# Editing a nanobody against the ribonuclease P protein component

The target was the ribonuclease P protein component from Parvularcula.

Target sequence: MALARLRRRSDFLALRHGKRASRRAFLLQALPNGTDEVRIGFTVTKKLGNAVMRNRIKRRLRAAAAAVFPEHAAPGHDYNLLARPHAATLSFPALLDDLRSALVEAGGSIPPR

Starting nanobody, numbered sequentially rather than by an antibody scheme: QVQLQESGGGLVQAGGSLRLSCAASERTSSIVAIGWFRQAPGREREFLAQIGWKSGRTYYAESVKDRTTISRDNAKNTVYLEMNNLNADDTGIYFCAARVRSSDGFTIRFAYWGQGTQVTVSS

Here is the predicted structure of the unmutated complex.
Amino acid sequence: MALARLRRRSDFLALRHGKRASRRAFLLQALPNGTDEVRIGFTVTKKLGNAVMRNRIKRRLRAAAAAVFPEHAAPGHDYNLLARPHAATLSFPALLDDLRSALVEAGGSIPPR
Amino acid sequence: QVQLQESGGGLVQAGGSLRLSCAASERTSSIVAIGWFRQAPGREREFLAQIGWKSGRTYYAESVKDRTTISRDNAKNTVYLEMNNLNADDTGIYFCAARVRSSDGFTIRFAYWGQGTQVTVSS
Repeated sequence: MALARLRRRSDFLALRHGKRASRRAFLLQALPNGTDEVRIGFTVTKKLGNAVMRNRIKRRLRAAAAAVFPEHAAPGHDYNLLARPHAATLSFPALLDDLRSALVEAGGSIPPR
Repeated sequence: QVQLQESGGGLVQAGGSLRLSCAASERTSSIVAIGWFRQAPGREREFLAQIGWKSGRTYYAESVKDRTTISRDNAKNTVYLEMNNLNADDTGIYFCAARVRSSDGFTIRFAYWGQGTQVTVSS
């Protein structure tokens, strides 16, 4: 599987202590995980809507992640996308742009030094 | 299939520097990122640095970020790794690897690897 998933509650809780970048459609959380792998979690709470709406939001965030993370994700990091209400309605190009910029904001160090 | 070839390895004095090249050929339009790794005998492979193929965005392992630079020359389809202030712990085989765009968009691990180039640091 190209996108390894976070599944354990302890992994999600650890991300609270990592770097964060907030956008209209999501909060991106990022934390080094001590491996070579990238793992990606999606959190869509019940207050965002019914099951149909939550499934739509999750599909959109997964599609955005598949389009952006391969080039922009740092290896050895856990990421979580905590959905916000705009996740259902923001245009897909804007969602992609927001995710790219969020990864820059929450990403690792960028030379020069 | 993406083909990667490392060069620039060899014997280096402690305190010295290395500059490695990773030349990519074959289906280079599918590459999304290049990474450098190393492996000492009896140890697990260690990530060093990566660079986005089109974006140029870099990321470094904390253990080496203060003395390591990854860069690219897209005209030559080549990525470089420079590392300064070498010591004996830097001895090992250095590999470059590529992430490629997949048809399902979900491959984010390094799928293609060079054969590696040996770097030996002498005191």

Every structure and binding outcome here was computed, so each is a prediction rather than a measurement.

## Step 1: F106L+T107Y

In the binder's CDR3, F106 rested against the target's helical A66, while T107 only grazed target A2 and P70. Carrying F106L+T107Y, the modelled complex appeared less stable than the starting one, which remained the running best. The variant could not be placed reliably, so its contacts were unknown. Leucine may have covered less surface than the ring, or tyrosine may have crowded its neighbours.

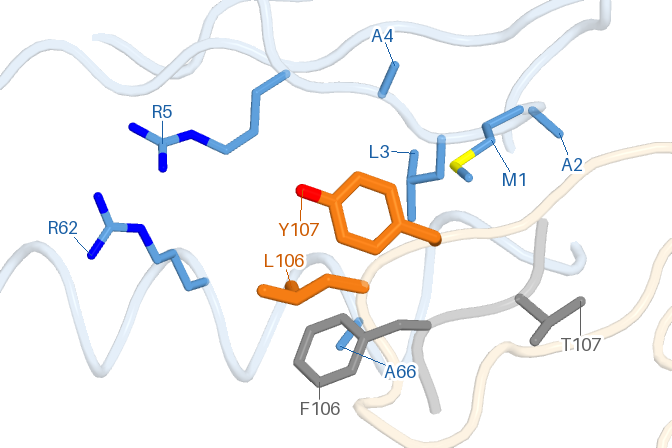
F106L+T107Y near target L3, R62 and A66, with old side chains in gray, new ones in orange and target residues in blue. These views use one predicted model apiece and draw its polar contacts as dashes; only those that persist from model to model count as bonds in the text.

## Step 2: Q50E+T107V

Q50, in CDR2, hydrogen-bonded to the backbone of target A73 and touched P75 in the same loop. T107 made only glancing contact. The Q50E+T107V variant's predicted grip was looser than before, and the edits were dropped. No dependable pose emerged. Glutamate lacks glutamine's amide hydrogens, which would matter if the partner was a backbone carbonyl, though T107V may have contributed.

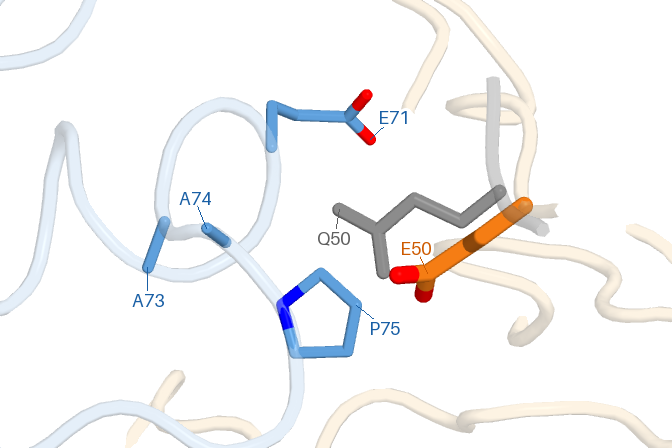
Q50E beside target A73, A74 and P75.

## Step 3: R99N+G105L+F110L

All three edits fell in CDR3. R99 hydrogen-bonded to the backbone of target P70 and A73, G105 brushed A66 and P70, and F110 brushed P75. With R99N+G105L+F110L, the binder was predicted to bind worse and was set aside. Its position on the target was uncertain. Asparagine may be too short to replace arginine's bonds, but the leucines were not tested separately.

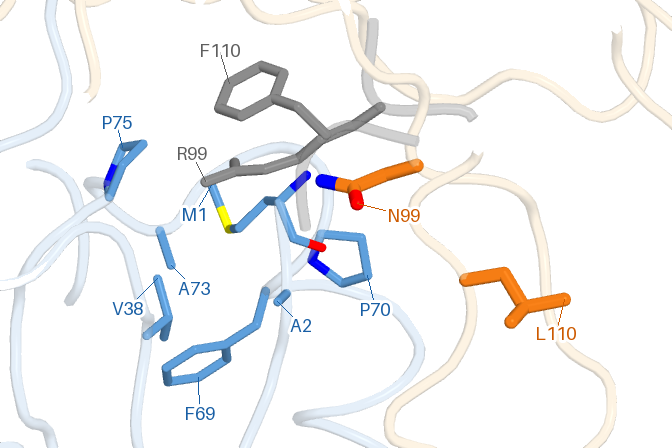
R99N and F110L near target P70, A73 and P75.

## Step 4: R99W+I108L

R99 again gave up its backbone bonds, while I108 in CDR3 had been lying against a hydrophobic patch of target L3, V38, F69 and P70. Compared with the running best, the binder carrying R99W+I108L showed a loss of predicted affinity, so neither edit stayed. The model offered no trustworthy arrangement. Like asparagine, tryptophan probably could not match arginine's reach and multiple hydrogen-bond donors, although leucine's different branching could also have mattered.

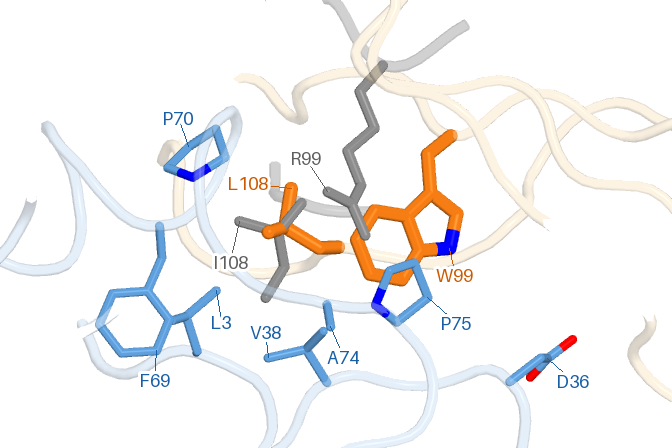
R99W+I108L near target V38, F69 and P70.

## Step 5: V32Y

V32, in CDR1, touched P70 and E71 in a target helix. Carrying V32Y, the modelled complex appeared more stable, and this became the running best. Y32 contacted P70 but no longer E71. Elsewhere, binder Y59 picked up target G107 and binder F106 lost target A66. Aromatic rings often sit well against proline, which may explain the gain.

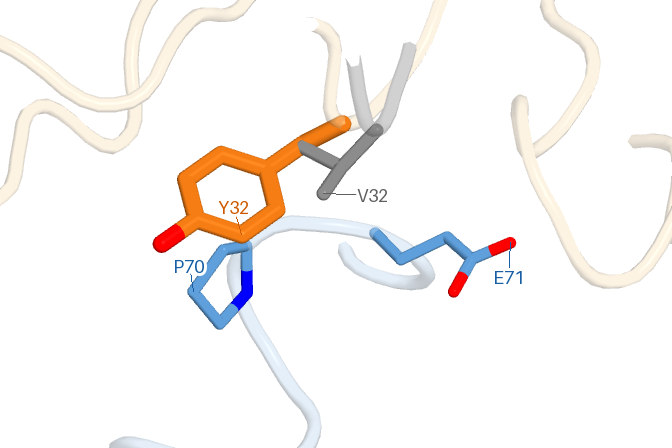
V32Y beside target P70 and E71.

## Step 6: I108Y

Binder I108 now lay against target L3, V38 and F69. The I108Y variant's computed grip was looser than before, so isoleucine stayed. With no reliable pose to inspect, one possible explanation was that the larger ring did not fit the patch as this binder approached it.

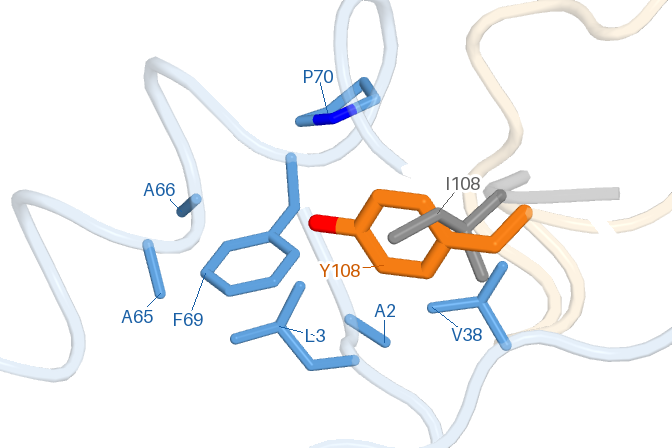
I108Y near target L3, V38, F69 and P70.

## Step 7: Y32H+S55G

Y32 leaned on target P70, and S55 in CDR2 hydrogen-bonded to target E71 through both backbone and side chain. As for Y32H+S55G, the binder was predicted to bind better and became the running best.

The pose shifted. H32 touched both P70 and E71, and G55 kept the backbone bond to E71. Binder Y59 gained a hydrogen bond to the target's H72 backbone and contact with A73, but left G107. Framework F47 reached target I110, while binder F110 lost P75. A smaller ring and a flexible glycine may have let the binder settle differently, though this step could not divide the credit.

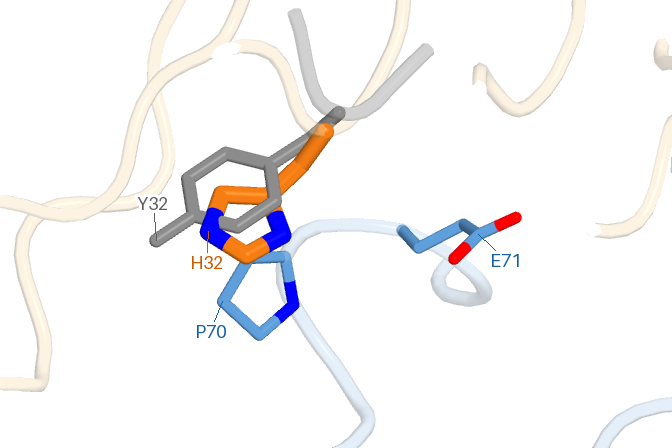
Y32H beside target P70 and E71.

## Step 8: K54R+I108V

K54, in CDR2, bonded to target E71 through its backbone, and I108 covered target V38, I40, F69 and P70. Against the running best, the binder carrying K54R+I108V showed a large loss of predicted affinity and was discarded. It had no convincing placement. Arginine offers the same backbone as lysine, so valine underfilling the hydrophobic patch was a plausible but unconfirmed cause.

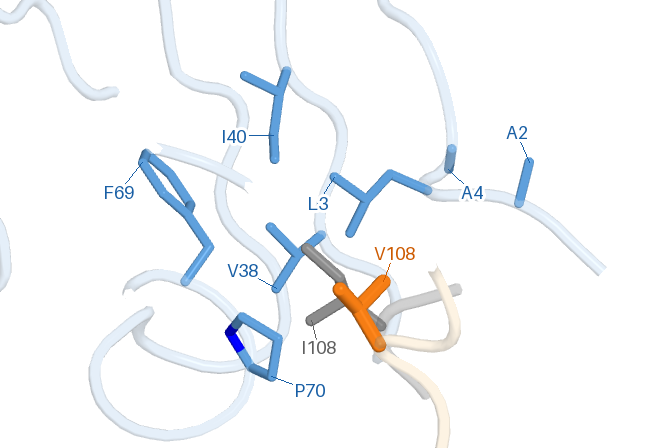
I108V near target V38, I40, F69 and P70.

## Step 9: Y59R+R109N

Y59, in CDR2, lay along target H72, A73, A74, P75 and G108 and hydrogen-bonded to the H72 backbone. R109, in CDR3, touched target E37. Carrying Y59R+R109N, the modelled complex appeared far less stable, and the running best stood. The docking was unresolved. Arginine may be a poor substitute for a flat ring on these mostly small, nonpolar residues, and R109N also removed a positive charge near a glutamate.

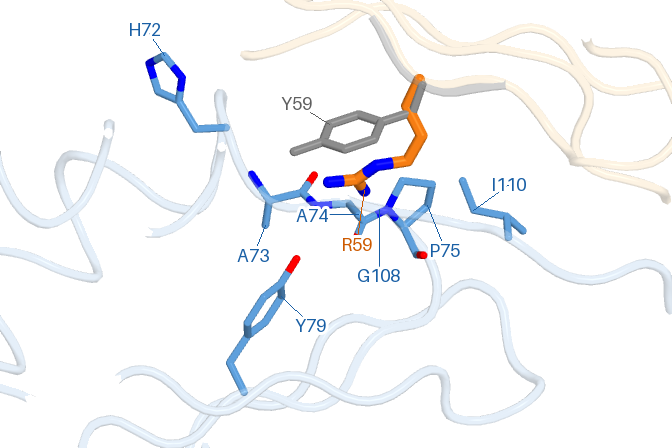
Y59R laid onto the earlier design's pose, near target H72, A74, P75 and G108.

## Step 10: G105A+I108R

Binder G105 only skimmed target A66, whereas I108 sat on the patch around target V38 and F69. The G105A+I108R variant's predicted grip was much looser than before, and it was not kept. No pose could be trusted. Burying a charge against hydrophobic side chains is usually costly, though losing glycine's flexibility might also have strained CDR3.

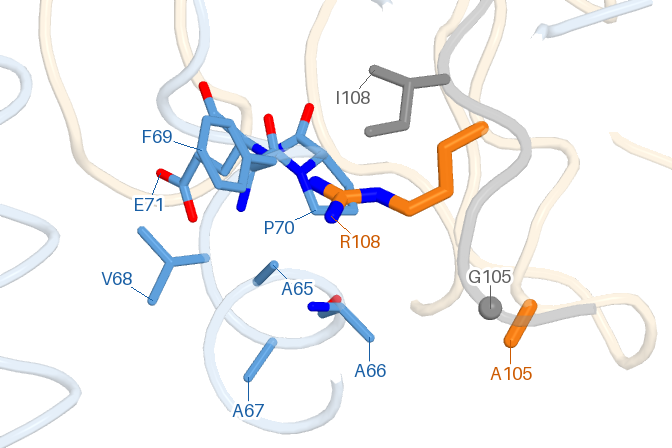
G105A+I108R laid onto the earlier design's pose, near target A66, F69 and P70.

## Step 11: G55D+Y59R+F106K

G55 made its backbone bond to target E71, Y59 covered the target's H72 to P75 stretch, and F106 by now touched target F42 and R62. With G55D+Y59R+F106K, the binder was expected to bind far worse, so all three were dropped. The model could not settle on an interface. Each edit had a possible cost: aspartate near E71, loss of the ring at 59, and lysine near R62.

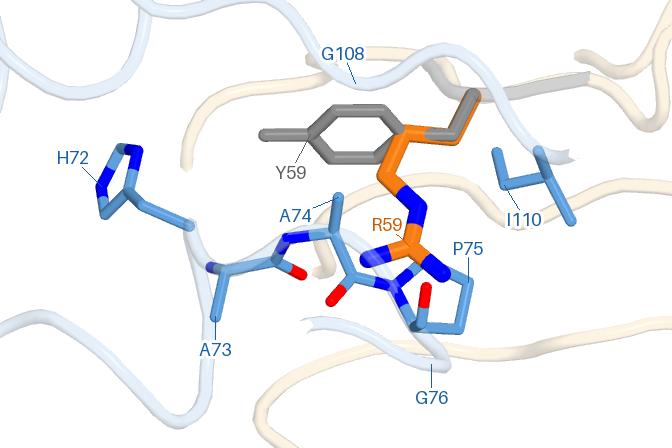
Y59R laid onto the earlier design's pose, beside target H72, A73, A74 and P75.

## Step 12: Y59D+T107A

Y59 held its broad contact with the target loop, while T107 merely grazed target A2. Relative to the running best, the binder carrying Y59D+T107A showed a steep loss of predicted affinity and went no further. Its binding mode was unclear. With both charges now tried at 59, losing the aromatic surface seemed a likelier explanation than the sign of the charge, although Y59 was never edited alone.

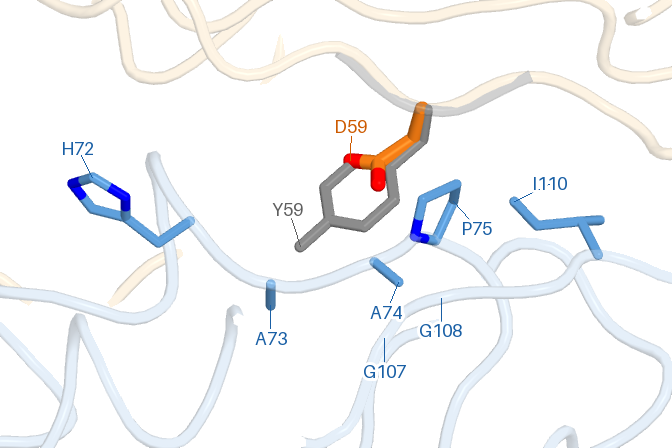
Y59D laid onto the earlier design's pose, near target H72, A74 and G108.

## Step 13: I108Y

This edit returned in the binder containing H32 and G55, where I108 touched target V38, I40, F69 and P70. Carrying I108Y, the modelled complex appeared much less stable, and isoleucine was retained. Again there was no credible pose. As in step 6, the ring may not have suited the way the rest of the binder sat.

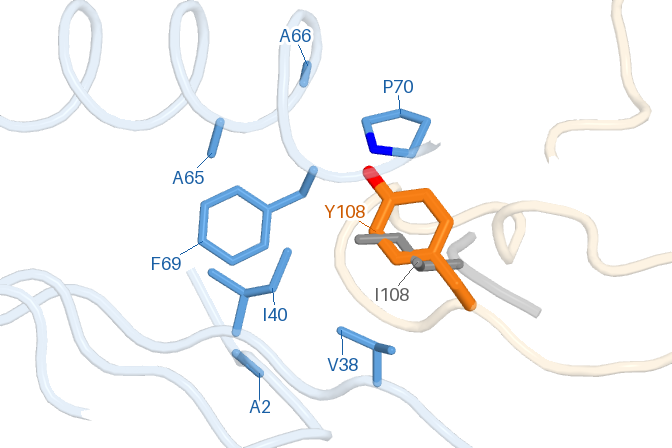
I108Y near target V38, I40, F69 and P70.

## Step 14: H32Y

Binder H32 touched target P70 and E71, and this edit restored tyrosine while keeping G55. The H32Y variant's computed grip was far looser than before, so histidine stayed. No firm pose was available to explain why. The comparison did show that H32 mattered alongside G55. Tyrosine had beaten valine alongside S55, so the ring's size may suit one arrangement and not another.

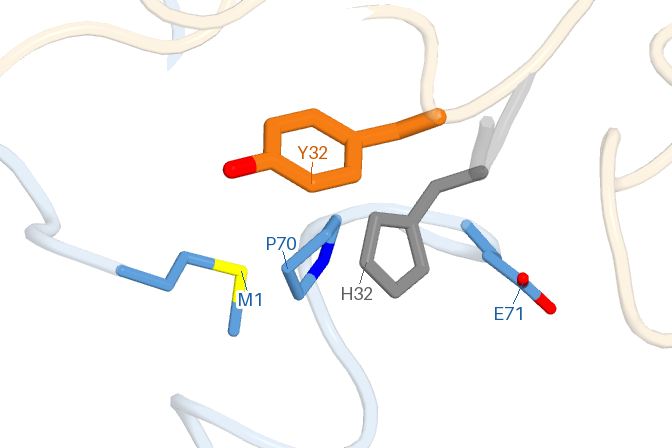
H32Y beside target P70 and E71.

## Step 15: Q50R+R109N

Binder Q50 still bonded to the target's A73 backbone and touched P75, and binder R109 contacted target E37. As for Q50R+R109N, the binder was predicted to bind much worse, and the running best was unchanged. Its contacts could not be assigned. Arginine may not reproduce glutamine's bonding geometry, but R109N had also featured in step 9 and could have been responsible.

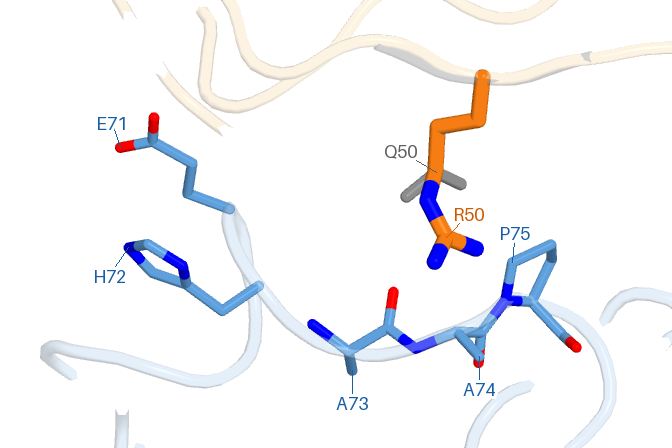
Q50R laid onto the earlier design's pose, near target A73, A74 and P75.

## Step 16: K54R+R57V+I108Y

K54 made a backbone bond to target E71, R57 in CDR2 touched target V104, and I108 occupied the hydrophobic patch. Compared with the running best, the binder carrying K54R+R57V+I108Y showed a large gain in predicted affinity, and all three edits were carried forward.

The pose shifted again. R54 kept the bond to E71, and Y108 touched the same V38, I40, F69 and P70 as isoleucine had. V57 nestled against target E71, H72, S109 and I110. Binder T58 formed a backbone-to-backbone hydrogen bond with target I110, which now contacted framework Y60 instead of F47. Binder Y59 lost its H72 bond and A73 contact.

Shortening residue 57 may have let CDR2 close against the target's C-terminal segment, in a pose that accommodated Y108. However, R57V was never tried alone, so the gain belonged to the combination, even though it included an edit that had twice failed by itself.

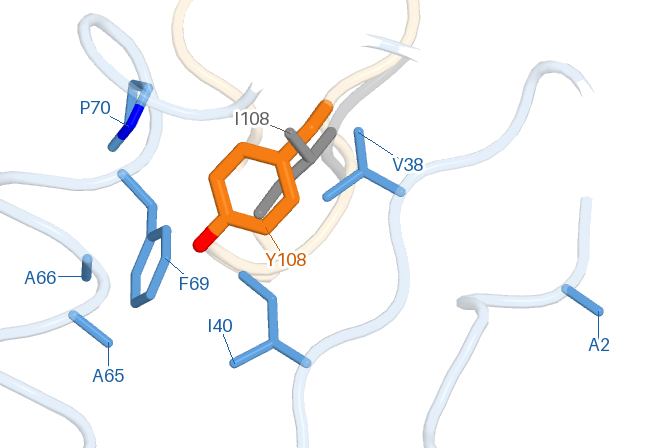
I108Y against target V38, I40, F69 and P70.

## Step 17: Q50L+W53N+T58L

In CDR2, Q50 bonded to the target's A73 backbone, while W53 and T58 used their own backbones to bond to target E71 and I110, respectively. Carrying Q50L+W53N+T58L, the modelled complex appeared far less stable, and the edits were dropped. No reliable pose remained. Leucine cannot make glutamine's side-chain bond, and the other edits may have disturbed the loop's shape.

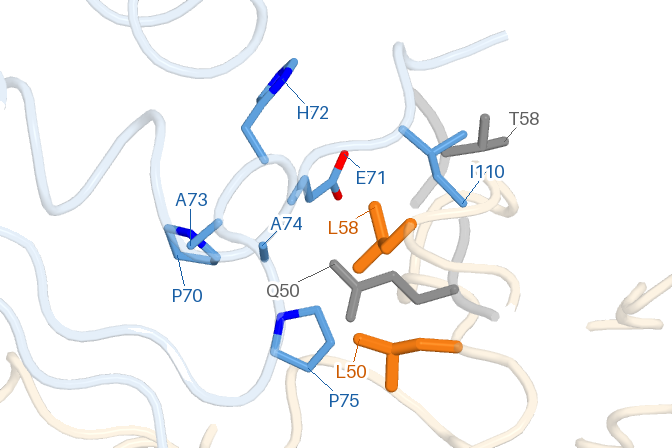
Q50L and T58L near target A73, P75 and I110.

## The overall best design

The best design came from step 16 and differed from the start by V32H+K54R+S55G+R57V+I108Y. It was predicted to bind far better than the starting nanobody, with moderate confidence in the modelled interface.

Final sequence: QVQLQESGGGLVQAGGSLRLSCAASERTSSIHAIGWFRQAPGREREFLAQIGWRGGVTYYAESVKDRTTISRDNAKNTVYLEMNNLNADDTGIYFCAARVRSSDGFTYRFAYWGQGTQVTVSS

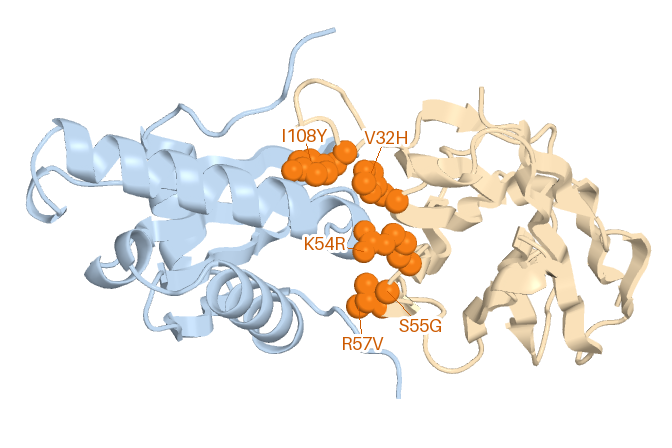
The whole final complex, with the target in pale blue, the binder in pale orange and side chains that differ from the start as orange spheres.

## What this target wants from a binder

The predictions favored a binder that surrounds the target's P70 to P75 stretch. Binder Q50 and R99 supplied polar side chains for its exposed backbone, and the backbone of binder residues 53 to 55 bonded to target E71. Rings covered the nonpolar parts: H32 on target P70, Y59 on A74 and G108, and F47 and F110 on P75. With glycine at 55, position 32 favored histidine over tyrosine.

On one side, the models favored hydrophobic CDR3 residues, with F106 against target L3, F42 and R62, and residue 108 against V38, I40, F69 and P70. Isoleucine served at 108 in the earlier poses, and tyrosine succeeded only together with R54 and V57. On the other side, a compact V57, the T58 backbone and Y60 engaged target I110.

The predictions disfavored variants that replaced Q50 or R99, put a charge at 59, 106 or 108, or shrank 108 to valine. All of those edits came with others, so they are cautions rather than firm rules. Positions 32 and 108 gave the clearest lesson: the side chain favored at one site depended on the rest of the binder.